# An antibody Fv against ThsB, one substitution at a time

A loop tryptophan, with a second tryptophan close by in a helix, marks this site on a bacterial Thoeris protein ThsB TIR-like domain-containing protein.

Target sequence: MSDSRQNVFVSFDYDNDLQLKEGLIGQSRNDNSPFDVADFSMKEAAPQSKWRKEARGRIERCSVVIVMCGQHTDKASGVSAEITIARELDKPYFLLRGYRKRKCVKPKSAKSTDKMYNWTWNNLELLLAGHR

Starting antibody Fv: VH: EVQLQQSGAELVRPGASVKLSCTGSGFTDDVSLMHWVKQRPEQGLEWIGRIIPKYGDAKYDPKFQGKATMTADTSSNTAYLQLSSLTSEDTAVYYCARVDEDGKLYWGQGTTLTVSS VL: DIVMTQSQKFMSTSVGDRVSVTCKASQNIGYDIAWYQQKPGQSPKALIYSDDSRASGVPDRFTGSGSGTDFTLTISNVQSEDLAEYFCQQDYGSLWTFGAGTKLELK

All structures and outcomes here are computed predictions, not laboratory measurements. Numbering is sequential along each chain. Binder residues are marked VH or VL, and unmarked residues are the target's. Each candidate is made from, and compared with, the best design so far, called the parent.

## VL D32F

Q: VL D32, in CDR-L1, only grazes W121. What does phenylalanine do in its place?

A: The substitution is predicted to strengthen binding and is carried forward. The ring rests against Q27, W119 and T120, probably covering surface that the short, charged aspartate cannot. Nearby, VL D52 loses its salt bridge to R100.

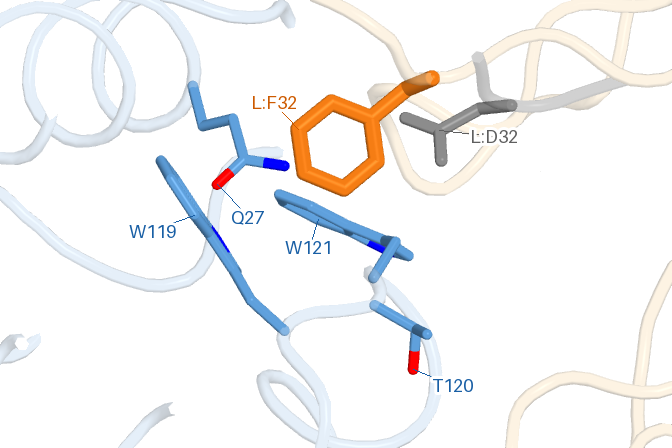
VL D32F, with the old side chain gray, the new one orange, and target Q27, W119, T120 and W121 blue. The close-ups each come from a single predicted structure, whose polar contacts are dashed; a bond that most other predictions lack is treated as absent in the text.

## VL S50D

Q: In CDR-L2, VL S50 lies against R100 and hydrogen-bonds to it. How does aspartate compare?

A: Predicted binding is about the same, so the parent stays. Aspartate forms a salt bridge with R100, which may merely trade one polar interaction for another of similar worth.

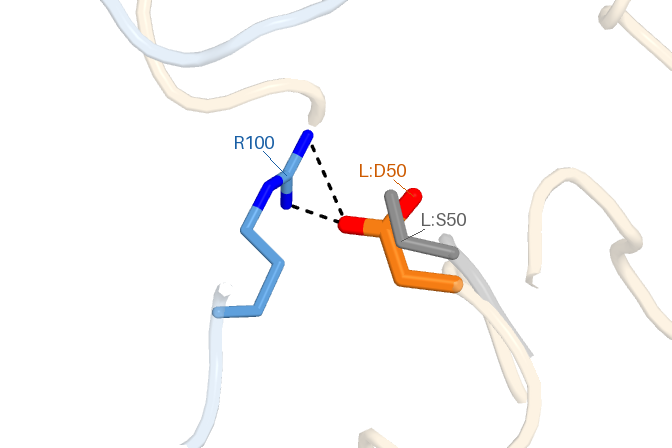
VL S50D beside target R100.

## VH L33E

Q: VH L33, in CDR-H1, sits against N122 and L126. What happens with glutamate?

A: This candidate is predicted to bind worse and is dropped. Glutamate hydrogen-bonds to N122 but loses L126. The pose shifts, parting VH V31 from L126 and breaking the backbone hydrogen bond from VH E101 to N123. A charge probably suits this nonpolar patch poorly.

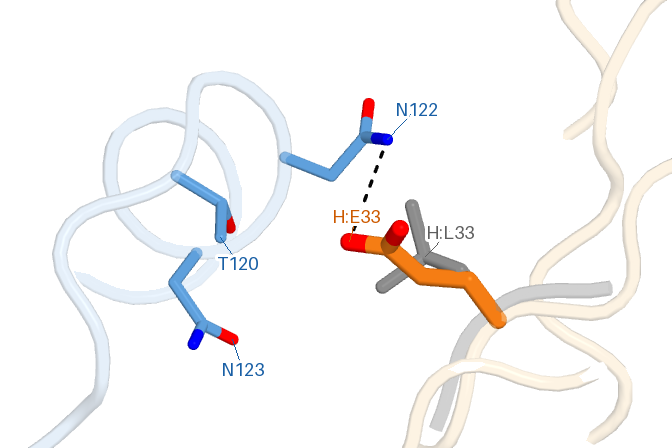
VH L33E, with the old binder laid onto the new pose, near target T120, N122 and N123.

## VL F32V

Q: The ring of VL F32 meets Q27, W119 and T120. What if it becomes valine?

A: Valine is expected to reduce affinity, so phenylalanine stays. Of those partners, only T120 remains in contact. Being nonpolar is apparently not enough here without the reach and breadth of a ring.

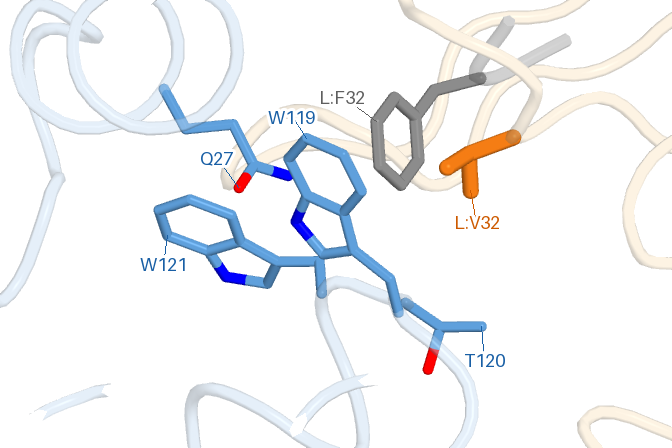
VL F32V with target Q27, W119, T120 and W121.

## VL Y92M

Q: VL Y92, in CDR-L3, lies along G26, Q27 and N30. Its hydroxyl hydrogen-bonds to the backbone of G23 and Q27, and its own backbone bonds to Q27 and N30. How does methionine fare?

A: It is predicted to destabilize the complex and is not kept. Methionine still touches G26 and Q27 and retains the bonds made by its own backbone. The missing hydroxyl bonds to the target helix are a likely cost.

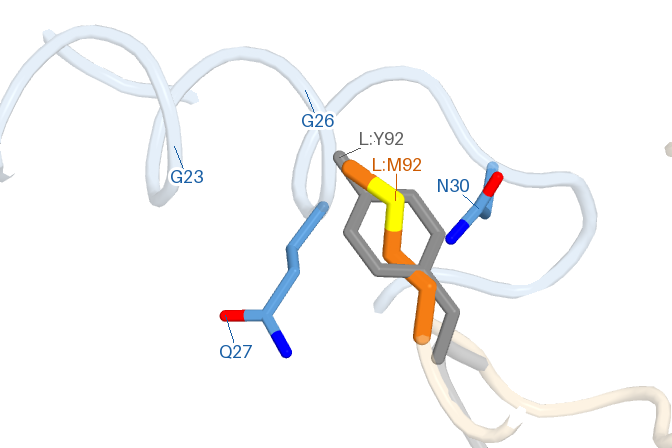
VL Y92M alongside target G23, G26, Q27 and N30.

## VH R50V

Q: VH R50, in CDR-H2, forms a salt bridge with E125. What follows from substituting valine?

A: The candidate is predicted to bind far worse, and arginine stays. Valine contacts M1, but the salt bridge is gone. VL F32 also loses Q27 and T120, and VL D52 no longer rests on K101. Removing a positive partner for E125 seems to unsettle the wider interface.

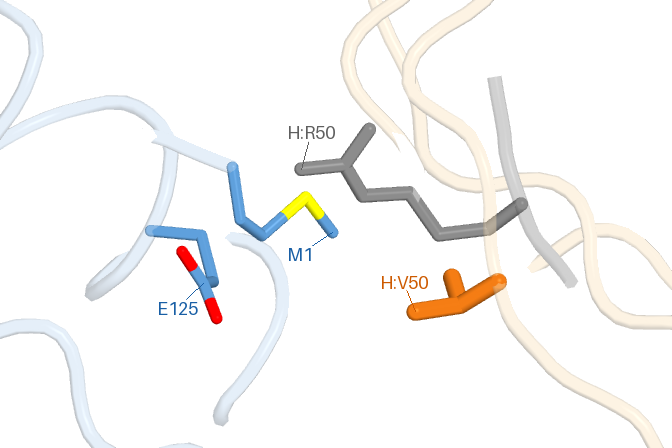
VH R50V with target M1 and E125.

## VH H35K

Q: VH H35, in CDR-H1, hydrogen-bonds to N122. What is the effect of lysine?

A: Lysine is predicted to weaken binding and is set aside. It also hydrogen-bonds to N122, so the contacts do not explain the difference. Confining a flexible, charged side chain may carry a cost.

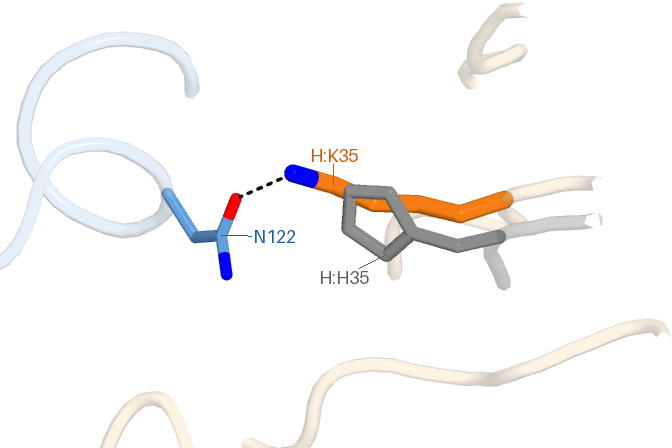
VH H35K next to target N122.

## VL F32R

Q: How does arginine do in place of VL F32, which rests on Q27, W119 and T120?

A: The substitution is predicted to destabilize the complex, leaving the parent in place. Arginine touches W119 and hydrogen-bonds to its backbone, but gives up Q27 and T120. Polar contacts appear elsewhere, including a salt bridge from VL D51 to R100, while VL Y92 loses its bond to G23. Taken with aspartate and valine, this suggests a preference for a broad, nonpolar side chain.

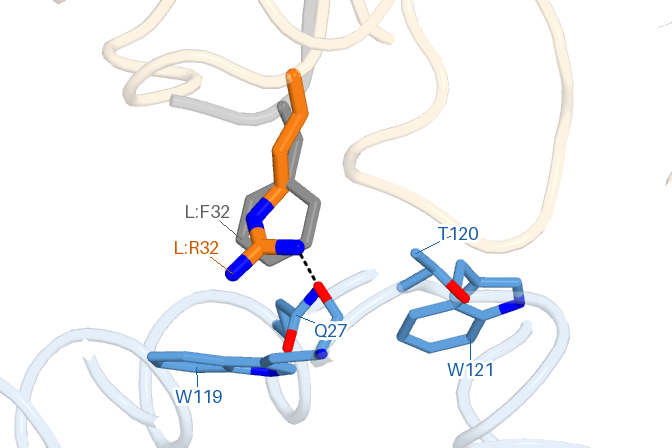
VL F32R among target Q27, W119, T120 and W121.

## VH E101W

Q: VH E101, in CDR-H3, forms a salt bridge with K115, touches Y117 and R132, and hydrogen-bonds through its backbone to N123. What does tryptophan change?

A: Expected affinity hardly moves, and glutamate stays. Tryptophan keeps the backbone bond and spreads over Y117, N123, L126, L127 and H131. The added packing may be offset by losing the salt bridge and the bond from VL Y92 to G23.

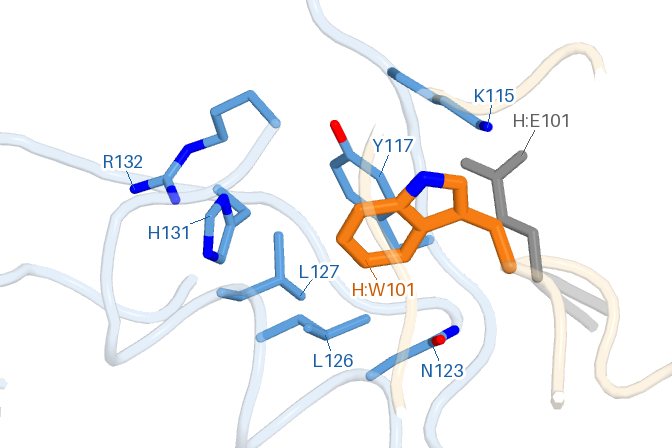
VH E101W with target K115, Y117, N123, L126, L127, H131 and R132.

## VL Y31T

Q: VL Y31, in CDR-L1, leans on R100. What if threonine replaces it?

A: This candidate is predicted to bind about as well as the parent, which is retained. Threonine makes no lasting contact with the target, suggesting that the ring's contact with R100 contributes little.

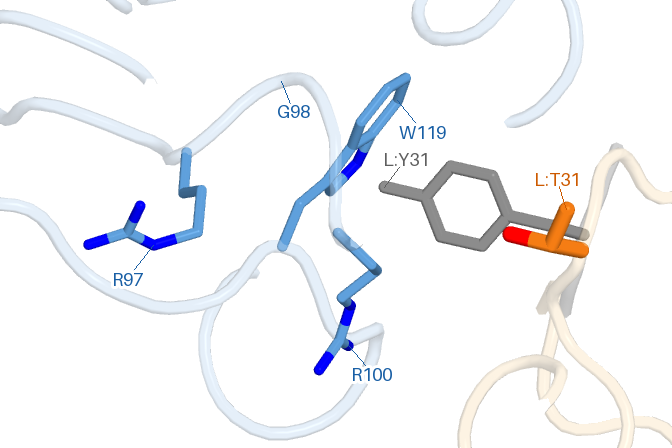
VL Y31T near target R97, G98, R100 and W119.

## VL G30M

Q: VL G30, also in CDR-L1, has no consistent contact with the target. What comes of putting methionine there?

A: Methionine is expected to enhance affinity, and this candidate becomes the parent. The new side chain reaches G23 and W119. Covering that surface probably outweighs the accompanying losses: the contact of VL F32 with Q27 and the backbone bond from VL Y92 to N30.

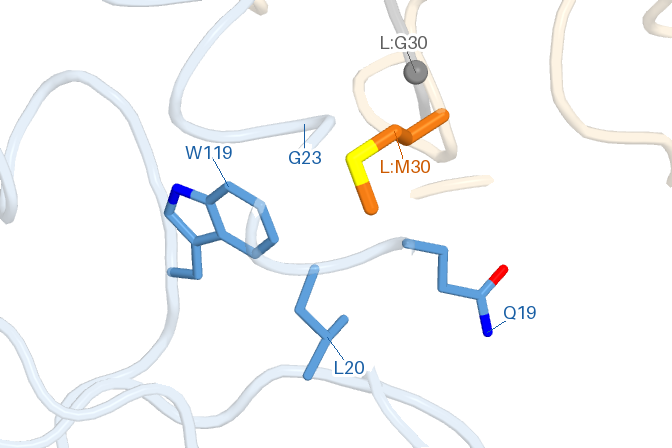
VL G30M with target Q19, L20, G23 and W119.

## VL S53T

Q: VL S53, in CDR-L2, just brushes K101. How does threonine compare?

A: Predicted binding is essentially unchanged, so serine stays. Threonine makes only glancing contact with R100, and its extra methyl group probably finds little to do at the rim of the interface.

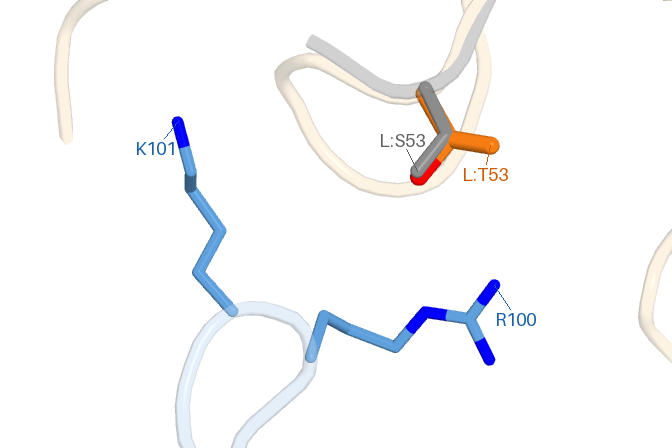
VL S53T near target R100 and K101.

## VH L33I

Q: VH L33 contacts N122 and L126. What happens with its isomer, isoleucine?

A: The complex is predicted to be about as stable as before, and leucine is retained. Isoleucine touches the same residues. Set beside the glutamate result, this suggests that nonpolar character matters more here than where the side chain branches.

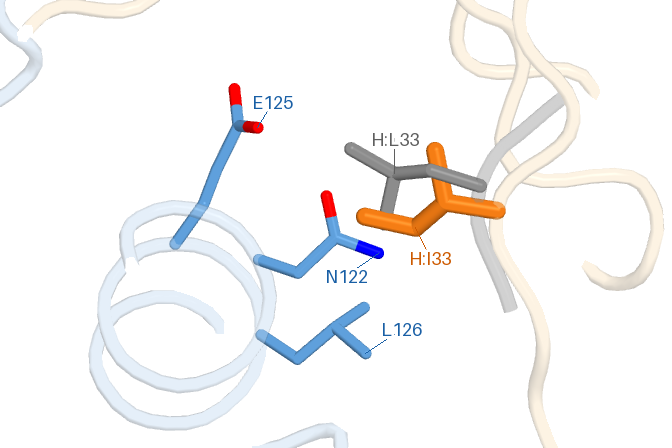
VH L33I beside target N122, E125 and L126.

## VL Y92L

Q: VL Y92 now lies on G23, G26 and Q27, with hydrogen bonds from its hydroxyl to the G23 backbone and from its own backbone to Q27. What does leucine do here?

A: Leucine is predicted to weaken binding greatly and is discarded. Only the packing and backbone bond with Q27 survive. Glycines leave a helix backbone exposed, which likely suits a flat ring tipped with a hydroxyl, something neither leucine nor methionine offers.

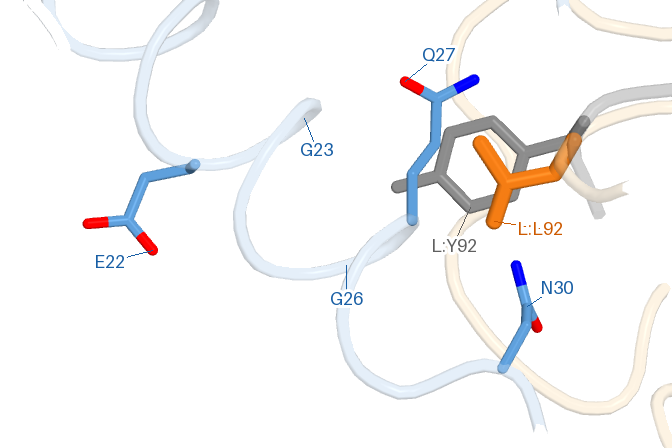
VL Y92L along target E22, G23, G26, Q27 and N30.

## VL S94E

Q: VL S94, in CDR-L3, sits against W121. What is the result with glutamate?

A: No real change in affinity is expected, and the parent stands. Glutamate keeps the contact and adds a hydrogen bond to W121, but brings its negative charge close to E125. The bond and the repulsion may cancel.

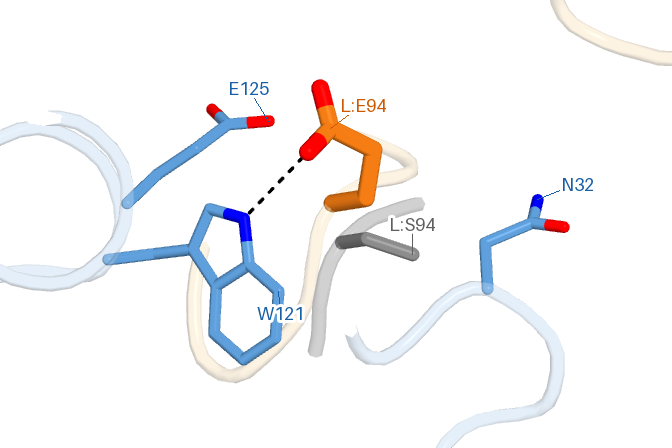
VL S94E with target N32, W121 and E125.

## VH R50K

Q: VH R50 pairs with E125 in a salt bridge. How does lysine fare there?

A: The candidate is predicted to bind much like the parent, so arginine remains. Lysine preserves the salt bridge, and VL Y92 gains a backbone hydrogen bond to W121. Given the valine result, a positive charge within reach of E125 appears to be what counts.

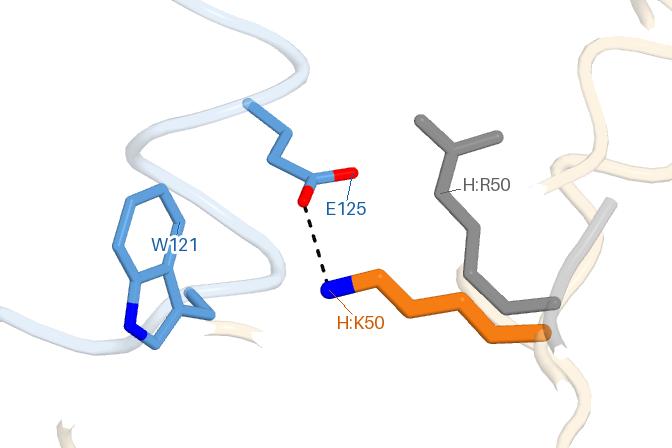
VH R50K near target W121 and E125.

## VL D91L

Q: VL D91, in CDR-L3, makes only faint contact with W121. What happens when it becomes leucine?

A: The substitution is predicted to stabilize the complex and is kept. Leucine scarcely reaches W121 either, so direct contacts do not explain the gain. One possibility is that it removes a poorly accommodated charge near the interface.

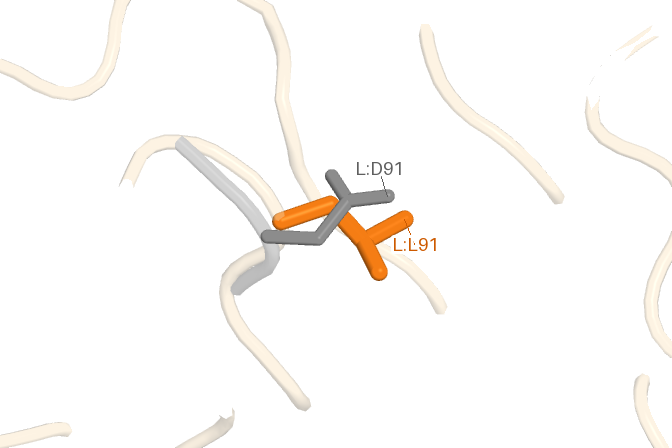
VL D91L, with no target residue close enough to be drawn.

## VL G30M, D32F and D91L together

The best design carries these three substitutions and leaves VH unchanged. It is predicted to bind far better than the starting Fv, and its interface is modelled with confidence.

Final sequence: VH: EVQLQQSGAELVRPGASVKLSCTGSGFTDDVSLMHWVKQRPEQGLEWIGRIIPKYGDAKYDPKFQGKATMTADTSSNTAYLQLSSLTSEDTAVYYCARVDEDGKLYWGQGTTLTVSS VL: DIVMTQSQKFMSTSVGDRVSVTCKASQNIMYFIAWYQQKPGQSPKALIYSDDSRASGVPDRFTGSGSGTDFTLTISNVQSEDLAEYFCQQLYGSLWTFGAGTKLELK

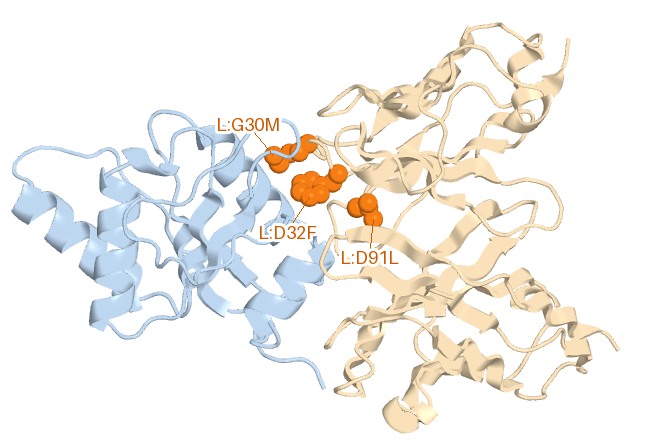
The whole final complex, with the target pale blue, the binder pale orange, and the side chains of VL G30M, D32F and D91L as orange spheres.

## What this target wants from a binder

On the VL side, the predictions favor nonpolar cover for W119, supplied by VL M30 and VL F32, and a tyrosine at VL 92 to lie along the helix at G23, G26 and Q27 and hydrogen-bond to its backbone. They also favor leucine over aspartate at VL 91, for reasons that remain unclear.

On the VH side, they favor arginine or lysine at VH 50 facing E125, leucine or isoleucine at VH 33 against N122 and L126, and histidine over lysine at VH 35.

The changes they most disfavor are removing the positive charge at VH 50 and putting leucine at VL 92. They also argue against methionine at VL 92, small or charged side chains at VL 32, and glutamate at VH 33. New contacts alone are no guarantee: neither a salt bridge from VL 50 to R100 nor broader packing at VH 101 improves predicted binding, perhaps because each replaces an interaction already there.